Side-chain replacements in an antibody against a KaiB domain protein

The starting design was an antibody Fv modelled against a KaiB domain protein from Mesorhizobium, with its loops set mainly against a target helix. Every structure and binding outcome here came from computation, and nothing was measured.

Target: MSVSDRSDPGANGLLRLYVAGDAPGARRALENRLRIMEELAGGIEIQIVDVLAHPEEAERAGILATPTLSDESTTPPRRLIGDISNIAQVLDYFGYRKKDSGYDHS

Starting design: VH: QVQLQQSGPRLVRPSQTLSLTCAISGDSISNLDVFWSWIRQSPSRGLEWLGRTNSASPGVNDYAVSVKSRITVNPDTSRNQFTLQLNSVTPEDTALYYCARQLIIRGGRAFDYWGQGTLVTVSS VL: QSALTQPASVSGSPGQSITISCTGTSSDGGYYGYFSWYQQHPDKAPKVLLYDASKRPSGVSSRFSGSKSGNTASLTISGLQAEDQADYHCSSRTSKNQWVFGGGTKLTVL

The two are predicted to dock like this:
């Protein structure tokens, strides 16, 4: 089994994690990003966007709060604001299903 | 080019703490896309993953069940290195110890760079 | 006992192909299917050969190839050369968020 759908765009905007600086909420989000990425079959990436360093990117995307995990491959984008520590719930929200070899988009 | 340089004592007495250091060059301990792992090798157990750390947050550590009660892996961001501490050692902990970079994604959830190895003997 | 089962040894002659297996269970070793392979020469650290069962890092010869079927990963070495004589280890992640290695396979090139 292999992941084919969520890795197709080459991770160039498939999932983005918007954070602000190195505040405790940002650190926790970055930890959970690592955990989420390890569950995804096929090696999908979650790009980090620091809204303090790149405010124009957050403004363009309409990001109103951080941390925010966003799937930019859908119209409208799907987003989770705040805590992403429940990895299974996050993956379910973005349409990933548990398979024999990790989570995959069904 | 990423290089991992190990240091630490090679002889430890039973019941003491085994401490090793892995210095990183060509990458940062704070790299958000990797973990930093310790692995050991012995004739009886082969290669055995012990634990890992990521310095994006001080609380992101995973430890092997077999050593979880005795192990600590700590990053040291000021010196760009990470350490292994294994408490209450016995002769069963005699092994060749490696540090390694552990990719999470892109490059395949693999241990892609390894230190040179440190043979630690636990003997009275 | 190792969660990943490998044959203890294999052998082949220069120019031949050989295959080394690595078998886990659905709850151990084979759960994620993210097998990786390492080559280890005497007195050297392991060197990664393959990741995600079949992908080669930059600088690894195309003579090394891999595949996965169910809970079994396979490493194939084609065009055997004397320098391929080494120990070969597989590794994977378990369902319990642990990383495990196979017992290793000694390859002898005759």

Numbering runs sequentially along each chain, not by an antibody scheme. Heavy-chain F35, N54 and I104 gathered around target L34. Heavy-chain D33, D62, R52 and R106 formed salt bridges with target R33, R35, E38 and E45, respectively, while light-chain Y32 and R93 met target E39. Each candidate was compared with the working design, the best found up to that point.

The first candidate combined heavy-chain N61D and I104W. N61 had no steady target contact, while I104, in CDR-H3, lay against target L34 and E38. The pair ranked worse and gave no reliable pose. Tryptophan may have been too bulky beside the helix, but the two effects could not be separated.

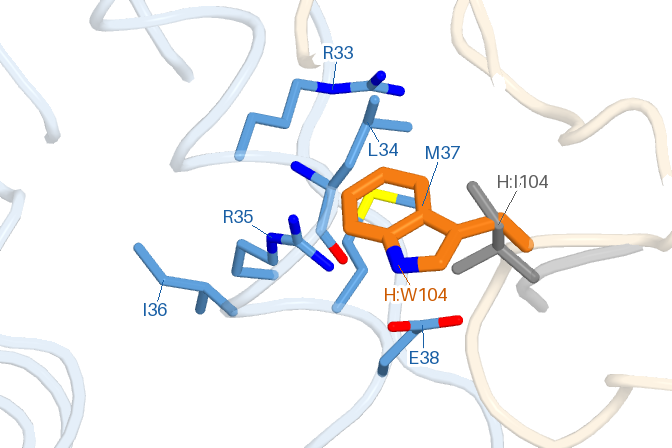
Heavy-chain I104W is overlaid on the earlier pose, with the old side chain gray, the new one orange and target residues, including L34 and E38, blue. In every panel, a dashed line is a polar contact in that particular model; the text follows the consensus of the predictions, so the two can differ.

Heavy-chain F35M replaced a CDR-H1 ring that rested on target L34. This was a poorer predicted binder. It could not be placed with confidence, so one can only suspect that flexible methionine supported the leucine less well than a rigid ring.

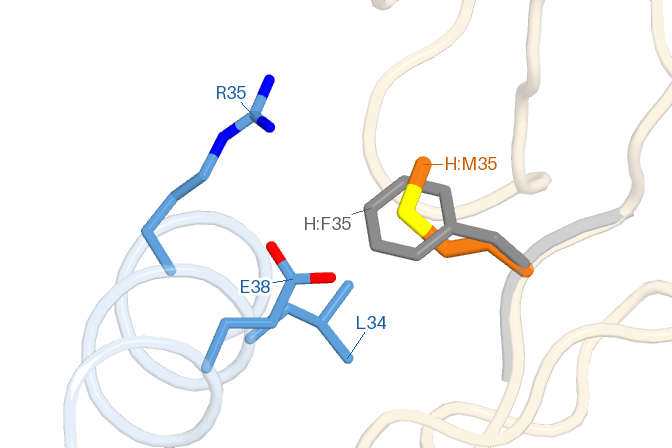
Heavy-chain F35M is overlaid on the earlier pose beside target L34, R35 and E38.

Light-chain Y32K changed a CDR-L1 tyrosine that hydrogen-bonded to target E39. The ranking hardly moved, and tyrosine stayed. Lysine made a salt bridge with E39 and touched target S101 and G102, but heavy-chain I104 lost contact with target E38. Gains and losses may have cancelled.

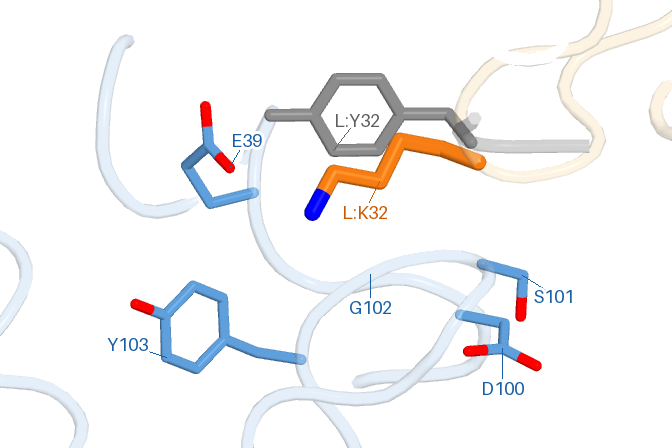
Light-chain Y32K is shown with target E39, S101 and G102.

In CDR-H2, heavy-chain A56I enlarged an alanine that only grazed target R27. The candidate ranked far higher and became the working design. Isoleucine packed against target R27, L30 and E31, with a backbone hydrogen bond to R27. It probably filled unused space, covering the leucine and the hydrocarbon stems of the charged residues.

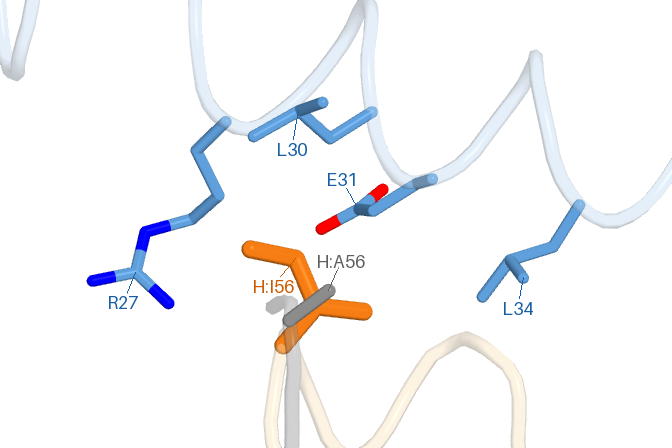
Heavy-chain A56I appears with target R27, L30, E31 and L34.

Nearby, heavy-chain N54T replaced an asparagine that touched target L34. It was predicted to stabilize the complex and was kept. The pose shifted: threonine met target E31, while heavy-chain F35, I104 and R109 gained packing against target R35, L34 and E38, respectively. Although some other contacts were lost, the benefit may have come from this broader reseating.

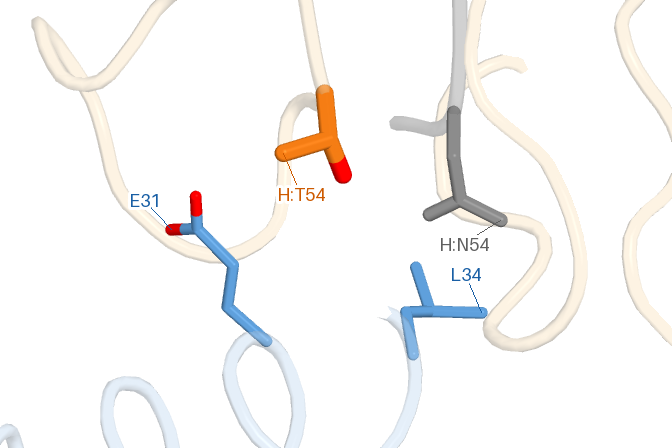
Heavy-chain N54T is shown beside target E31 and L34.

Heavy-chain R106I changed a CDR-H3 arginine that then only brushed target G43 and E45. The result ranked lower. Isoleucine lay along target G43, I44 and E45, but heavy-chain T54 and I105 lost packing. A positive charge near E45 may have been worth more than added nonpolar contact.

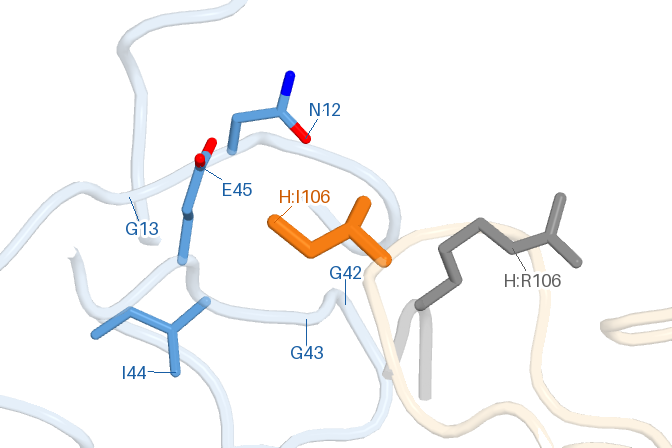
Heavy-chain R106I is drawn with target G43, I44 and E45.

Heavy-chain D33F put a ring in place of the CDR-H1 aspartate paired with target R33. The replacement was predicted to destabilize the complex. Phenylalanine touched target E45 instead, and heavy-chain L32 left target I48. The new packing apparently could not pay for the lost salt bridge.

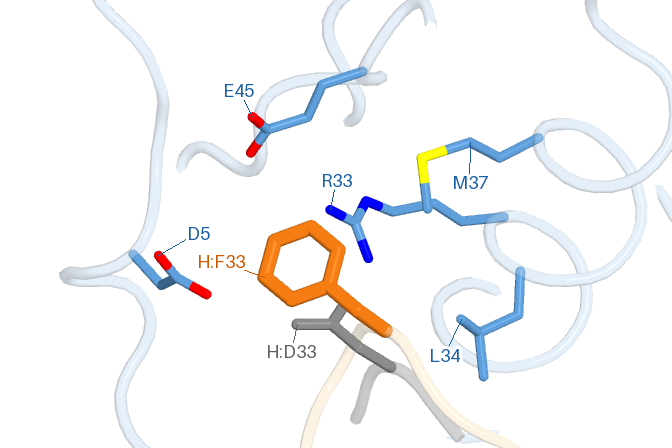
Heavy-chain D33F appears with target R33, M37 and E45.

Heavy-chain I104R introduced a charge where isoleucine now contacted target L34, M37 and E38. This candidate ranked far worse, and no dependable pose emerged. Despite the nearby glutamate, the leucine and methionine probably made this a site for a compact hydrophobic side chain.

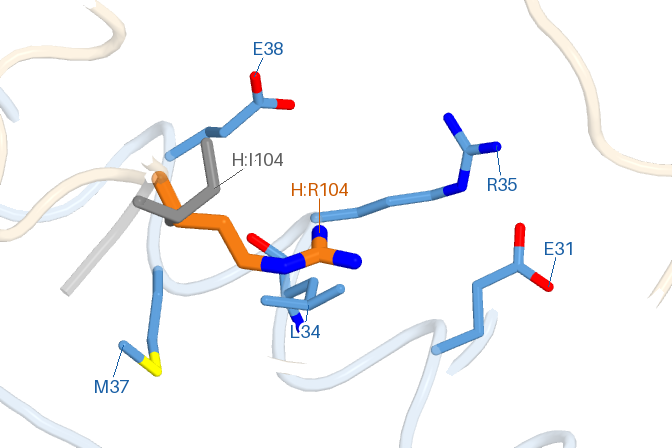
Heavy-chain I104R is overlaid on the earlier pose near target L34, M37 and E38.

The next candidate joined heavy-chain L32N with light-chain Y32H. The leucine touched target I48 and had a backbone hydrogen bond to target R33, while the tyrosine then leaned on target K98. Together they gave a far poorer predicted binder, whose placement was uncertain. Reduced hydrophobic packing was a plausible cause, though neither replacement was tested alone.

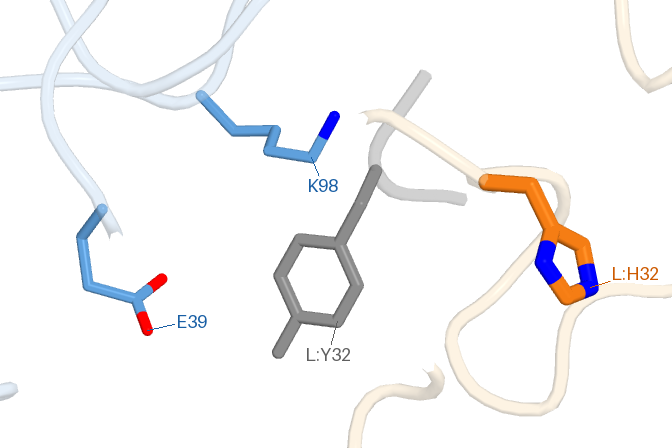
Light-chain Y32H is overlaid on the earlier pose near target E39 and K98.

Heavy-chain S57R replaced a CDR-H2 serine that hydrogen-bonded to target E31 and the backbone of target R27. It ranked about level and was not adopted. Arginine lay against target R27, R28 and E31, apparently trading hydrogen bonds for packing with little net effect.

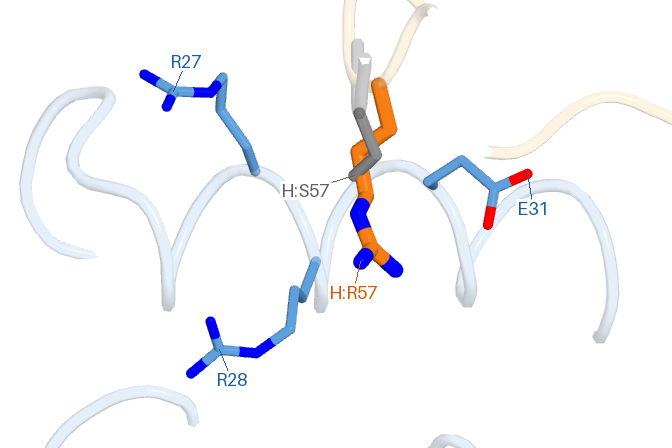
Heavy-chain S57R is shown with target R27, R28 and E31.

Heavy-chain I104P again changed the isoleucine facing target L34, M37 and E38. The candidate ranked lower. Proline only skimmed those residues, suggesting that a nonpolar side chain here also needed sufficient reach. It may have constrained the loop as well.

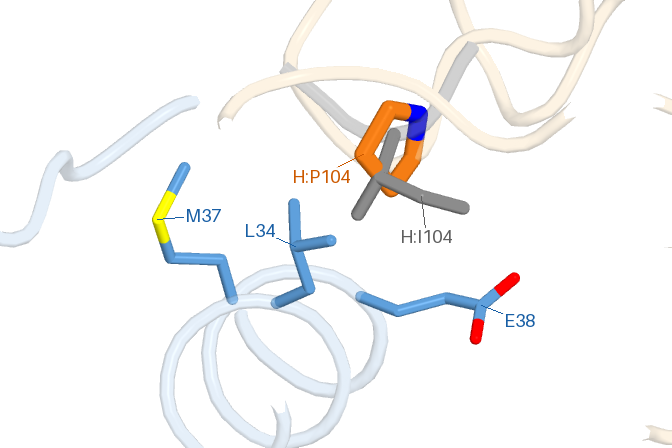
Heavy-chain I104P is drawn beside target L34, M37 and E38.

Light-chain N97K and W99Y came together in CDR-L3, where N97 had no lasting target contact and W99 scarcely reached target E38. The candidate was a better predicted binder, and both replacements entered the working design. Lysine formed a salt bridge with target E39, and tyrosine hydrogen-bonded to E38. Heavy-chain S55 and I56 also gained backbone hydrogen bonds to target R27. A positive charge and a hydroxyl both plausibly suited the acidic patch, but their separate contributions were unknown.

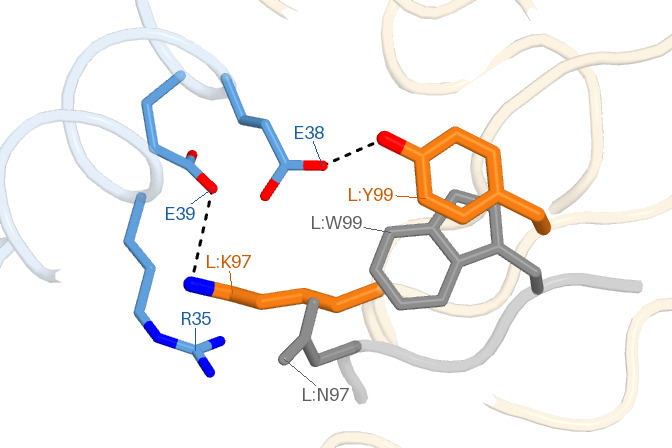
Light-chain N97K and W99Y appear with target R35, E38 and E39.

Light-chain D52E lengthened a CDR-L2 aspartate in marginal contact with target G42. It ranked worse. Glutamate found no steady partner, the pose moved, and hydrogen bonds to target R27, E45 and D100 disappeared elsewhere. The local contacts did not explain the movement.

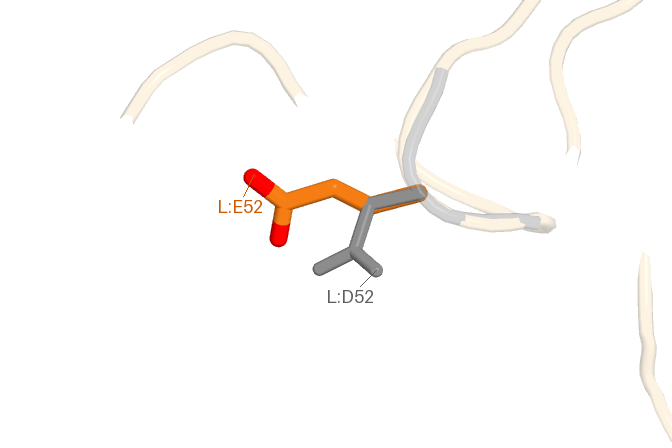
Light-chain D52E is shown with the old binder overlaid on the new pose and no target residue close enough to draw.

Heavy-chain S55F and G107A enlarged two small residues. S55 had a backbone hydrogen bond to target R27, and G107 lightly touched target G42 and G43. The pair ranked far lower. In the shifted pose, neither new residue held a target contact, and heavy-chain D62 lost its salt bridge to target R35. Either replacement could have disturbed its loop.

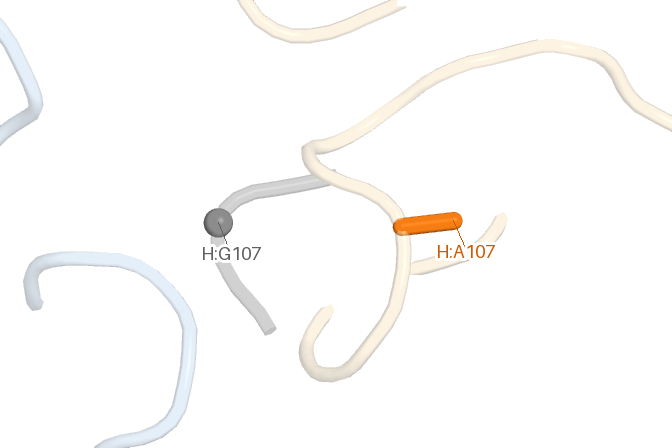
Heavy-chain G107A is shown with the old binder overlaid on the new pose and no target residue within drawing range.

Heavy-chain R106T replaced the arginine that by now held target E45 through packing, a salt bridge and a backbone hydrogen bond. It was predicted to destabilize the complex greatly. Threonine hardly reached E45, and the binder shifted. As with isoleucine here, losing the long, positive side chain seemed the likely cost.

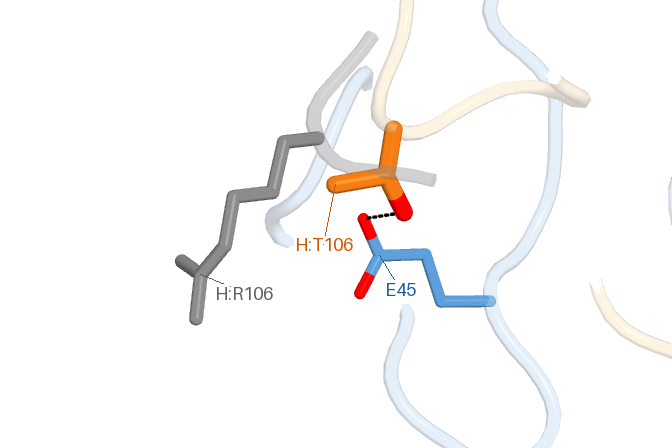
Heavy-chain R106T appears near target E45, with the old binder overlaid on the new pose.

Light-chain R93L changed a CDR-L3 arginine that formed salt bridges with target E38 and E39. A poorer predicted binder resulted. Leucine kept the packing against E38 but could not pair with either charge, which probably outweighed the hydrogen bonds gained elsewhere.

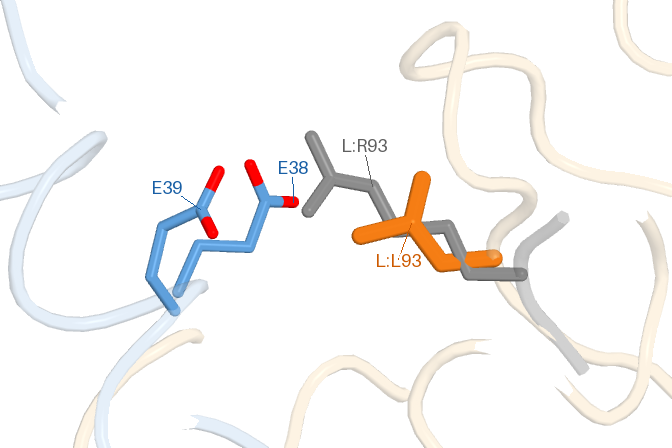
Light-chain R93L is drawn with target E38 and E39.

The best design overall carried heavy-chain N54T and A56I with light-chain N97K and W99Y. It ranked far better than the start, and its interface was predicted with confidence.

Final design: VH: QVQLQQSGPRLVRPSQTLSLTCAISGDSISNLDVFWSWIRQSPSRGLEWLGRTTSISPGVNDYAVSVKSRITVNPDTSRNQFTLQLNSVTPEDTALYYCARQLIIRGGRAFDYWGQGTLVTVSS VL: QSALTQPASVSGSPGQSITISCTGTSSDGGYYGYFSWYQQHPDKAPKVLLYDASKRPSGVSSRFSGSKSGNTASLTISGLQAEDQADYHCSSRTSKKQYVFGGGTKLTVL

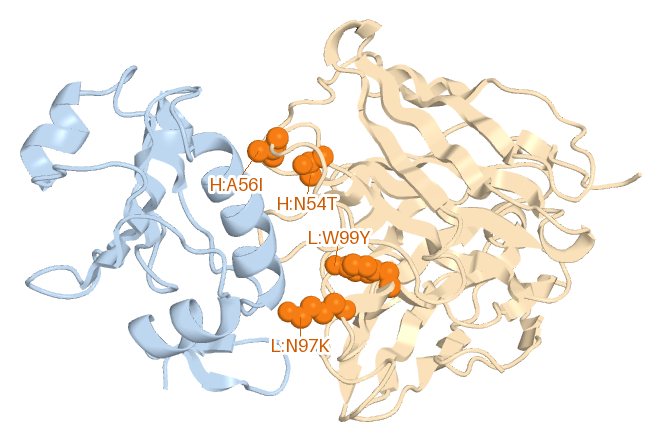
The final complex is shown with the target pale blue, the binder pale orange and the side chains that differ from the start as orange spheres.

Against this target, the predictions favored hydrophobic packing along the helix, bordered by matched charges. The packing called for isoleucine at heavy-chain 56 against target R27, L30 and E31, isoleucine at heavy-chain 104 against target L34, M37 and E38, and an aromatic ring at heavy-chain 35. Threonine was preferred at heavy-chain 54, perhaps for its effect on the pose. The favored charges were an acid at heavy-chain 33 for target R33, arginine at heavy-chain 106 for target E45, and arginine at light-chain 93 for target E38 and E39, supported by light-chain K97 and Y99 as a pair.

The predictions disfavored exchanging those salt bridges for uncharged side chains, putting arginine or proline at heavy-chain 104, and lengthening light-chain D52. With less certainty about which replacement mattered, they also argued against enlarging heavy-chain S55 and G107 together, or making heavy-chain L32 and light-chain Y32 more polar together.